# Design review of a nanobody against the methyltransferase RlmH

The target, 23S rRNA (pseudouridine(1915)-N(3))-methyltransferase RlmH from Clostridiaceae: MTIHLLCLGTLKENYLKDAQRDLVASLVRKNGINSCQIIEFNEEPLNEQASQGQIQSALAMEATRIREKIPKNARLICLDINGKPAKPDFFAAVRTKMQDIGQTDLVLIIGGSNGIHESLKRQAKHRISFSHLTYPHQLFRIALLEALALYL

The starting binder, a nanobody (VHH): QVQLVESGGGSVQAGGSLRLSCAASGQTIIIFVMGWFRQAPGKEREGVAALRILLGIPYYADSVKGRFTVSLDNAKNTVYLQMNSLKPEDTALYYCAAALLPRRGSLRPANYAYWGQGTQVTVSA

The two are predicted to dock like this:
């Protein structure tokens, strides 16, 4: 299995970069995990007075760039604040299903400040959230990697 | 840097309860795991309980499962260890520890960068 983590934004702090590196190392040591690739995308710039139309146009441009990096026949998961709360058994079930049908690419998308364009959410097989946890946006990536390392 | 201060230790009869507290201060970075360790005289330090902070997942040594509970008060940056049904074998110096990396092995002392000074727990037969 190859894991593709497609993220809007970058990690700014060295300790977060260190945590990401250690979690990726833990994740790729698991049996059946070949690699974990992380691709960072810049958010489309928006001013604080941006209209809903301007926000949707920015999200659509982000979605176009993200979609270009999604392998064919990948299982797609979006982190969405309105998604189903991720429990430990969710990740194990995803891995088992992918093994059963011979699917080799797992793609997880973390949106930027304004979320993810609806077209990517509709394309996703799963929409999940960490809605029971409140922390800065950069920590969502670290929490997801930790969940994958523990439960995938 | 991180400072850890334990409290709540003491002496109790077998079957009794104690609640340990660990207050974390001085952090300019995220603590990923808070752990409780213990060391009895003549024995090696061992992991007792840990809490992975981002996911809220607890881990326990087999010897304390069902008797001990780890929890977090985010508002006070304080981790608690509730110890019920205490046994003489639980007598030890209890340490709080903080991990700055989210490595696997939540009960491994080597994964922890910061340590408190410890609080004594003594359980009488």
């Amino acid at each position: 299995m190859t894991i593709h983590l497609l993220c809007l934004g970058t990690l700014k702090e060295n300790y977060l970069k260190d945590a990401q590196r250690d979690l990726v190392a833990s994740l790729v040591r698991k049996n059946g995990i070949n690699s974990c690739q992380i691709i960072e995308f810049n958010e489309e710039p928006l001013n604080e007075q941006a209209s809903q139309g301007q926000i949707q146009s920015a999200l659509a441009m982000e979605a176009t760039r993200i979609r270009e990096k999604i392998p064919k026949n990948a299982r797609l998961i979006c982190l969405d604040i309105n998604g189903k709360p991720a429990k430990p058994d969710f990740f194990a079930a995803v891995r088992t299903k992918m093994q059963d049908i011979g699917q080799t690419d797992l793609v997880l998308i973390i949106g930027g400040s304004n979320g993810i364009h609806e077209s990517l959410k509709r394309q996703a097989k799963h929409r999940i959230s960490f809605s029971h946890l409140t922390y800065p946006h950069q920590l969502f990536r670290i929490a997801l990697l930790e969940a994958l390392a523990l439960y995938l | 840097q991180v400072q850890l201060v334990e409290s709540g230790g003491g002496s109790v009869q077998a079957g009794g309860s104690l609640r340990l507290s660990c207050a974390a201060s001085g952090q300019t970075i995220i603590i990923f795991v808070m752990g409780w360790f213990r060391q009895a005289p003549g024995k090696e330090r061992e992991g007792v309980a840990a809490l992975r902070i981002l996911l809220g997942i607890p881990y326990y040594a087999d010897s304390v499962k069902g008797r001990f509970t780890v929890s977090l008060d985010n508002a006070k940056n304080t981790v608690y260890l509730q110890m019920n049904s205490l046994k003489p074998e639980d007598t030890a110096l209890y340490y709080c520890a903080a991990a700055l990396l989210p490595r696997r092995g939540s009960l491994r002392p080597a994964n922890y960068a910061y340590w408190g000074q410890g609080t004594q727990v003594t359980v009488s037969a």

The site was mostly helical and joined two stretches of the target. One supplied Y15, A19 and L23, along with the charged D18, R21, D22 and R29. The other supplied the loop residues F130, Y135 and P136 and a largely nonpolar helical surface of L139, I142, A143, A147, L150 and Y151, interrupted by the acidic E146.

All structures and binding effects described here came from computation rather than measurement. Residues were numbered sequentially along each chain, not by an antibody scheme. Each trial was built on, and compared with, the best design so far, called the parent.

Trial 1. The substitution was L to F at position 55 in CDR2, where the leucine had packed against the target's A143, E146 and A147. It was predicted to be highly unfavorable for binding, and the parent was kept. The variant could not be placed reliably on the target, so its contacts were unknown. Alanines let a partner come close to the helix backbone, and a rigid aromatic ring may have needed more room than this spot offered.

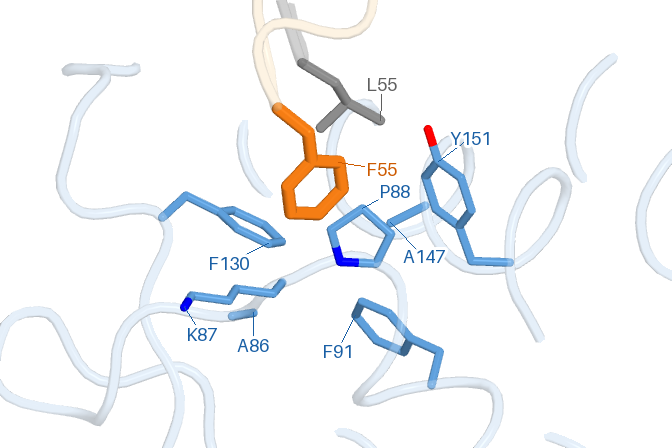
L to F at binder position 55, with the old side chain gray, the new one orange and target residues, including F130, A147 and Y151, blue. The close-ups each come from a single predicted structure, whose polar contacts are dashed; a bond that most other predictions lack is treated as absent in the text.

Trial 2. R to S at position 52 replaced a CDR2 arginine that had formed a salt bridge with the target's E146. Introducing it into the binder sharply decreased its predicted affinity. No dependable model of the complex emerged. Serine is short and uncharged, so the likely cost was leaving the glutamate without a countercharge in otherwise nonpolar surroundings.

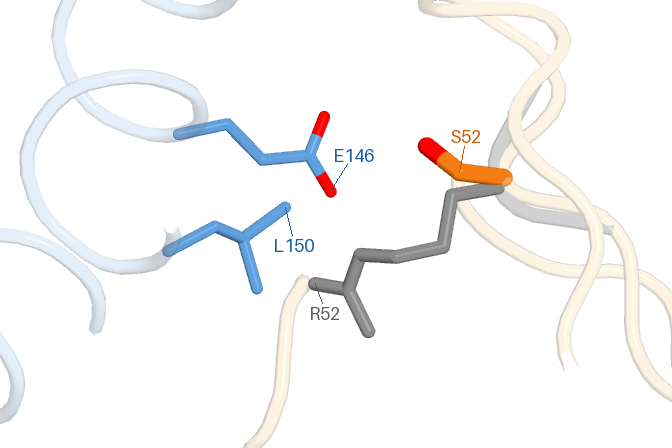
R to S at binder position 52, laid onto the parent's pose beside target E146 and L150.

Trial 3. Two substitutions came together: L to G at position 54 in CDR2 and R to W at position 104 in CDR3. The leucine had rested on the target's Y135, I142 and A143, and the arginine had sat near a like charge, the target's K30. Their computed effect on binding was to weaken it greatly. The bound arrangement became uncertain. Removing a well-packed hydrophobic side chain was a plausible cause, but its effect could not be separated from that of the tryptophan.

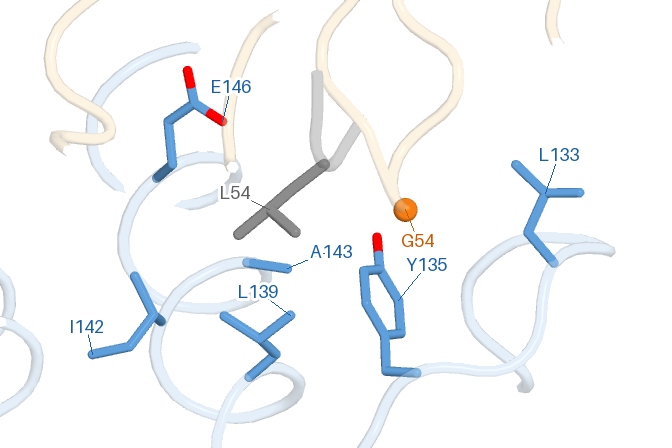
L to G at binder position 54, with target residues including Y135, I142 and A143.

Trial 4. R to S at position 52 was paired with L to M at position 101 in CDR3. The arginine had bridged to the target's E146, and the leucine had lain against its D18 and D22. Carrying both, the binder was predicted to be much weaker than the parent. Its position on the target was unresolved. The serine alone had been enough for a large loss in trial 2, so this result said little about the methionine.

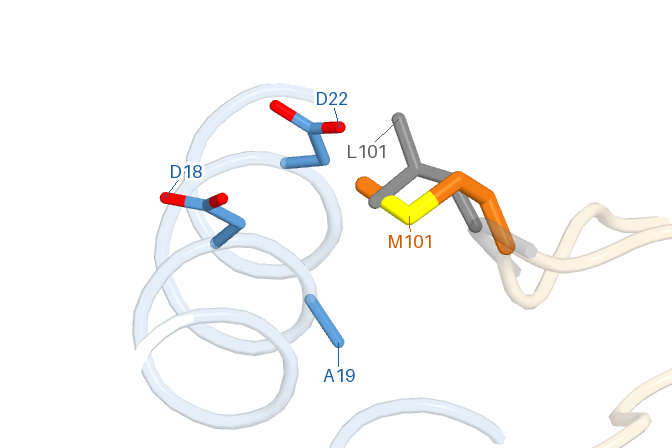
L to M at binder position 101, with target D18, A19 and D22.

Trial 5. L to S at position 54 and L to V at position 55 changed adjacent CDR2 leucines, which together had covered the target's Y135, I142, A143, E146 and A147. The pair was computed to be very unfavorable for binding. There was no trustworthy pose to inspect. Both replacements were shorter and one was polar, which probably left the hydrophobic patch poorly covered, though neither could be blamed individually.

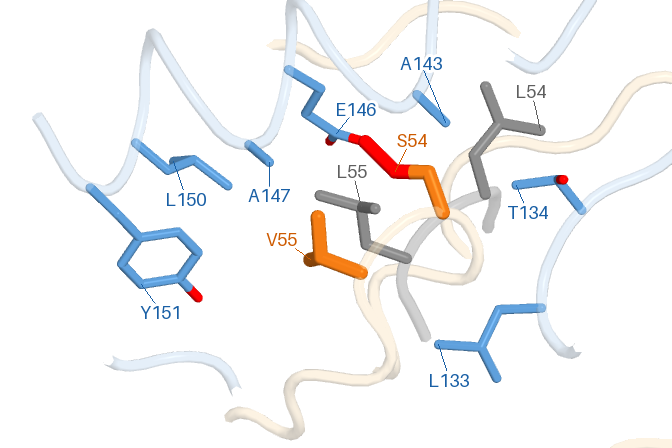
L to S at binder position 54 and L to V at position 55, with target residues including A143, E146 and A147.

Trial 6. R to G at position 52 removed the whole side chain that had paired with the target's E146. Introducing glycine greatly decreased the modelled affinity, and the starting design remained the parent. The complex could not be modelled with confidence. Glycine may also have loosened the loop, but the similar result with serine pointed to loss of the arginine as the common cause.

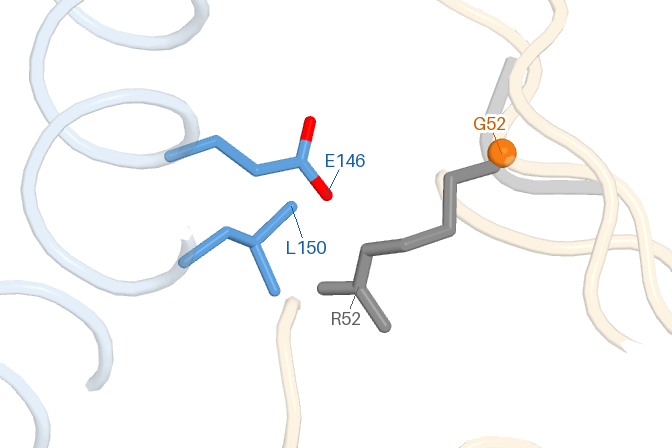
R to G at binder position 52, overlaid on the parent's pose with target E146 and L150.

Trial 7. I to K at position 30 changed a CDR1 residue that had touched the target's Y15 and L139. What it did to predicted binding was strengthen it, and this variant became the parent. The lysine stayed against Y15 but gave up L139. Elsewhere, the binder's F32 gained contact with target Y15, and its R103 gained a backbone hydrogen bond to target D22. Lysine can lay its carbon chain along a ring while keeping its charge in water, and the gain may have come from a small resettling of the loops.

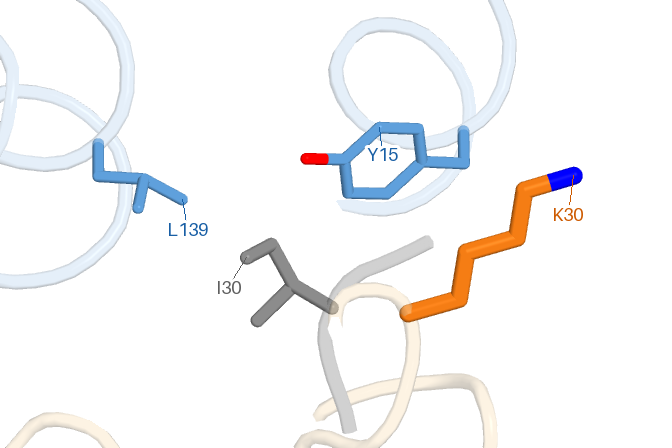
I to K at binder position 30, with target Y15 and L139.

Trial 8. L to N at position 55 replaced a leucine that, in this parent, contacted the target's F130, A143, E146 and A147. With asparagine there, the binder was expected to be far weaker than the parent. The new side chain hydrogen-bonded to E146 but lost the leucine's packing, and the binder's L101 came away from target D22. A hydrogen bond apparently could not repay the lost nonpolar contact. Taken with trial 1, this suggested that both shape and hydrophobicity mattered here.

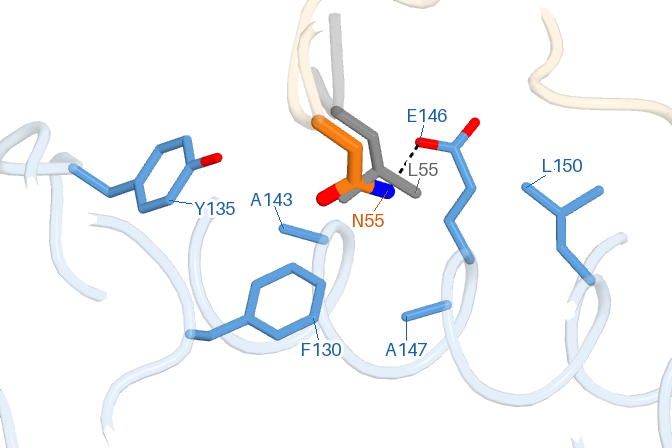
L to N at binder position 55, with target residues including F130, A143, E146 and A147.

Trial 9. L to M at position 101 was made alone, at the CDR3 leucine lying against the target's D18 and D22. It was predicted to be about neutral for binding and was not carried forward. Methionine touched the same aspartates. Exchanging one uncharged, nonpolar side chain for another presumably offered this acidic patch nothing new.

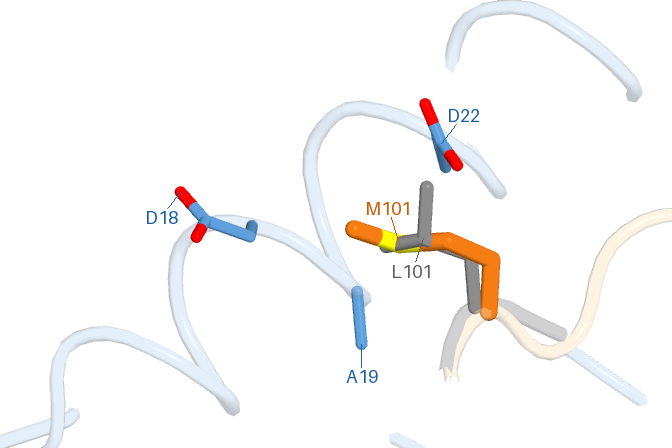
L to M at binder position 101, beside target D18, A19 and D22.

Trial 10. L to R at position 101 put a positive charge in place of that same leucine, next to target D18 and D22. Introducing it increased the binder's predicted affinity, and the variant became the parent, now carrying K30 and R101. The arginine kept contact with both aspartates and formed a salt bridge with D22. The binder's P102 also gained contact with D22, while its R103 lost the backbone hydrogen bond there and its R104 no longer lay near target K30. The new charge pair probably outweighed any repulsion from the target's nearby R21.

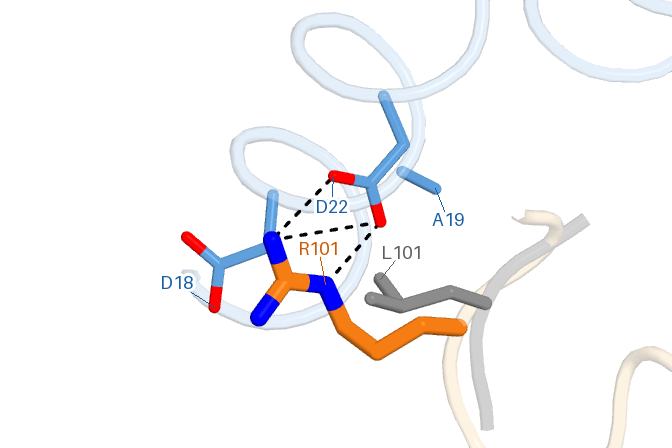
L to R at binder position 101, with target D18, A19 and D22.

Trial 11. I to L at position 29 in CDR1 was combined with Y to W at position 59 in CDR2. The isoleucine had only grazed the target's Y15, as the tyrosine had its L150. Their computed effect was to leave binding much as it was, so the parent stood. The leucine still only brushed Y15, while the tryptophan and the binder's R52 both settled against target L150. That extra contact may have been too peripheral to matter.

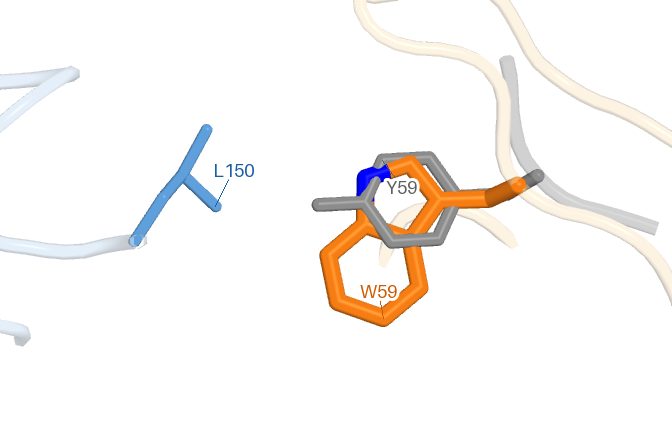
Y to W at binder position 59, with target L150.

Trial 12. Y to F at position 59 took the hydroxyl off the ring that had lightly touched the target's L150. Carrying it, the binder was predicted to be little different from the parent, which was retained. The phenylalanine and the binder's R52 both packed against L150. As in trial 11, closer contact with this target leucine seemed to add little.

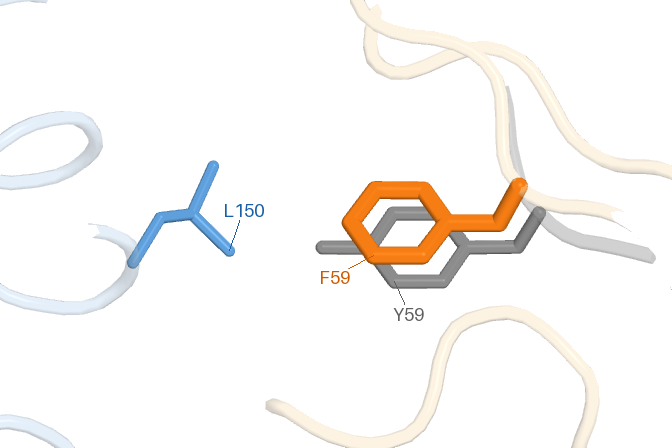
Y to F at binder position 59, with target L150.

Trial 13. L to D at position 54 replaced the CDR2 leucine that had nestled among the target's Y135, I142 and A143, with a backbone hydrogen bond to Y135. The substitution was predicted to be strongly unfavorable for binding. No reliable bound structure was obtained. A carboxylate would probably have been costly to bury on this nonpolar patch, particularly with the target's E146 nearby. The result agreed with trials 3 and 5, where this leucine had been removed alongside other changes.

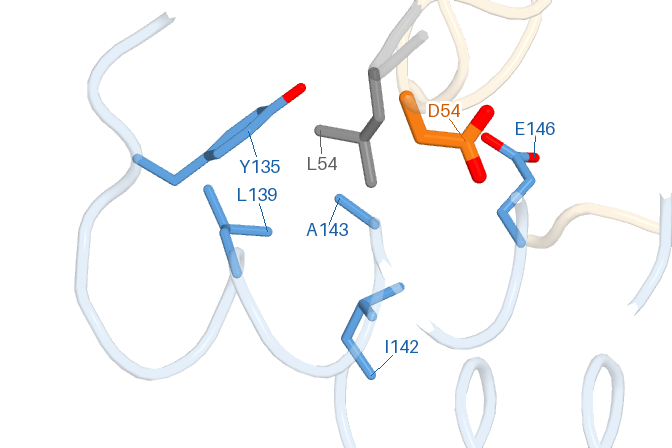
L to D at binder position 54, laid onto the parent's pose with target Y135, L139, I142, A143 and E146.

Trial 14. R to N at position 101 changed the arginine that had lain along target D18 and D22 and formed a salt bridge with the latter. Introducing asparagine decreased the computed affinity, so the arginine stayed. The shorter, neutral side chain scarcely reached D22, and the binder's P102 lost its contact there too. This supported the inference that reach and positive charge underlay the gain in trial 10.

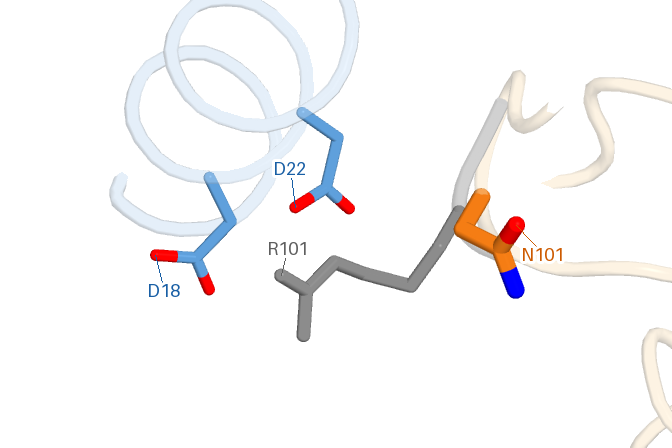
R to N at binder position 101, with target D18 and D22.

Trial 15. P to R at position 102 replaced a CDR3 proline that had sat on the target's A19, D22 and L23. What it did to modelled binding was weaken it severely. The arginine nevertheless contacted L23 and E146, with a salt bridge to E146 and a backbone hydrogen bond to D22. The binder's I29 gained contact with target L139, while its I57 lost packing against target Y151 and its R101 against target D22. These contacts did not readily explain so large a loss. One possibility was the cost of partly burying another positive charge at a glutamate already paired with the binder's R52.

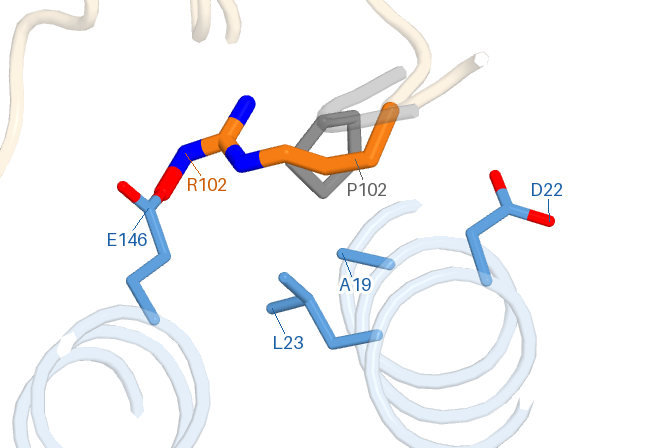
P to R at binder position 102, with target A19, D22, L23 and E146.

Trial 16. I to K at position 29 altered the CDR1 residue that had made only glancing contact with the target's Y15. With this lysine, the binder was expected to bind about as well as the parent, and the substitution was not kept. The lysine formed a salt bridge with target E13. Charge pairs at the rim of an interface compete with water, which may have been why this one brought no clear benefit.

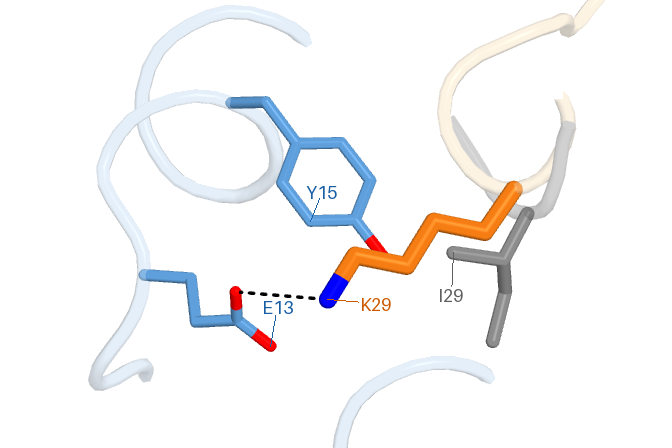
I to K at binder position 29, with target E13 and Y15.

Trial 17. I to V at position 57 in CDR2 came with P to F at position 102 in CDR3. The isoleucine had leaned on the target's Y151, and the proline on its A19, D22 and L23. The pair was predicted to be favorable for binding, and both were kept. The valine only skimmed target L150 and Y151, whereas the phenylalanine spanned A19, L23, I142 and E146 and made a backbone hydrogen bond to D22. The binder's I29 and F32 gained contact with target L139, and its R52 with target L150. Its R101 lost packing against D22 but kept the salt bridge. An uncharged ring filling the space between the two stretches of the target was a plausible source of the gain, although neither substitution was tested alone.

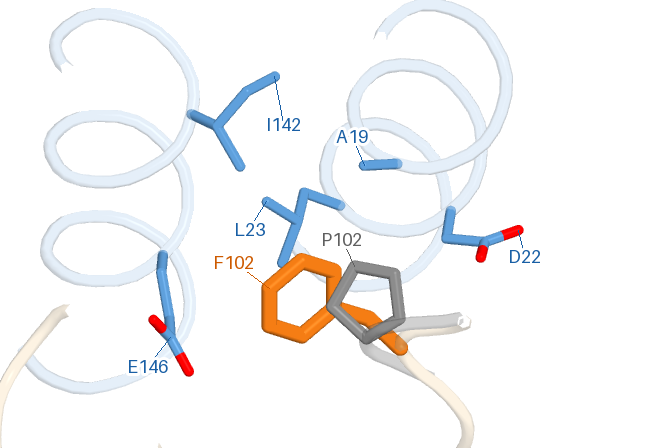
P to F at binder position 102, with target A19, D22, L23, I142 and E146.

The best design overall came from trial 17 and was predicted to bind far better than the starting design, with a confidently modelled interface. It carried I to K at position 30, I to V at position 57, L to R at position 101 and P to F at position 102.

Its sequence: QVQLVESGGGSVQAGGSLRLSCAASGQTIKIFVMGWFRQAPGKEREGVAALRILLGVPYYADSVKGRFTVSLDNAKNTVYLQMNSLKPEDTALYYCAAALRFRRGSLRPANYAYWGQGTQVTVSA

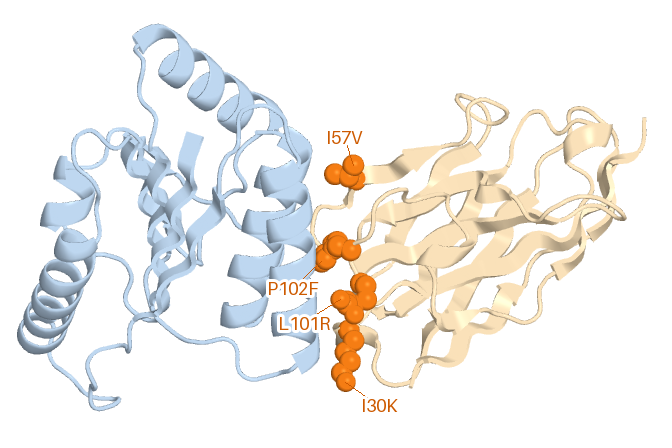
The whole final complex, with the target pale blue, the binder pale orange and the side chains that differ from the start as orange spheres.

The predictions favored a binder that covered the target's nonpolar surface closely and gave its E146 and D22 each a positive partner. In CDR2, that meant arginine at position 52 for target E146, leucine at 54 for Y135, I142 and A143, and leucine at 55 for the surface around A143 and A147. In CDR3, they favored a long, positive side chain at 101 for target D22, and phenylalanine at 102 between L23 and I142, the latter seen only alongside valine at 57. In CDR1, lysine was preferred to isoleucine at 30, beside target Y15. The binder's F32 contacted both stretches of the site but was never varied.

The changes to avoid, by the same predictions, were removing the arginine at 52 or 101, placing an acid at 54, using a bulkier or polar residue at 55, and putting arginine at 102. Smaller residues at 54 and 55 also fared badly, though they were tried only in combinations. Binder positions 29 and 59 tolerated the substitutions tried, but added contact with the target's E13 or L150 brought no clear predicted gain.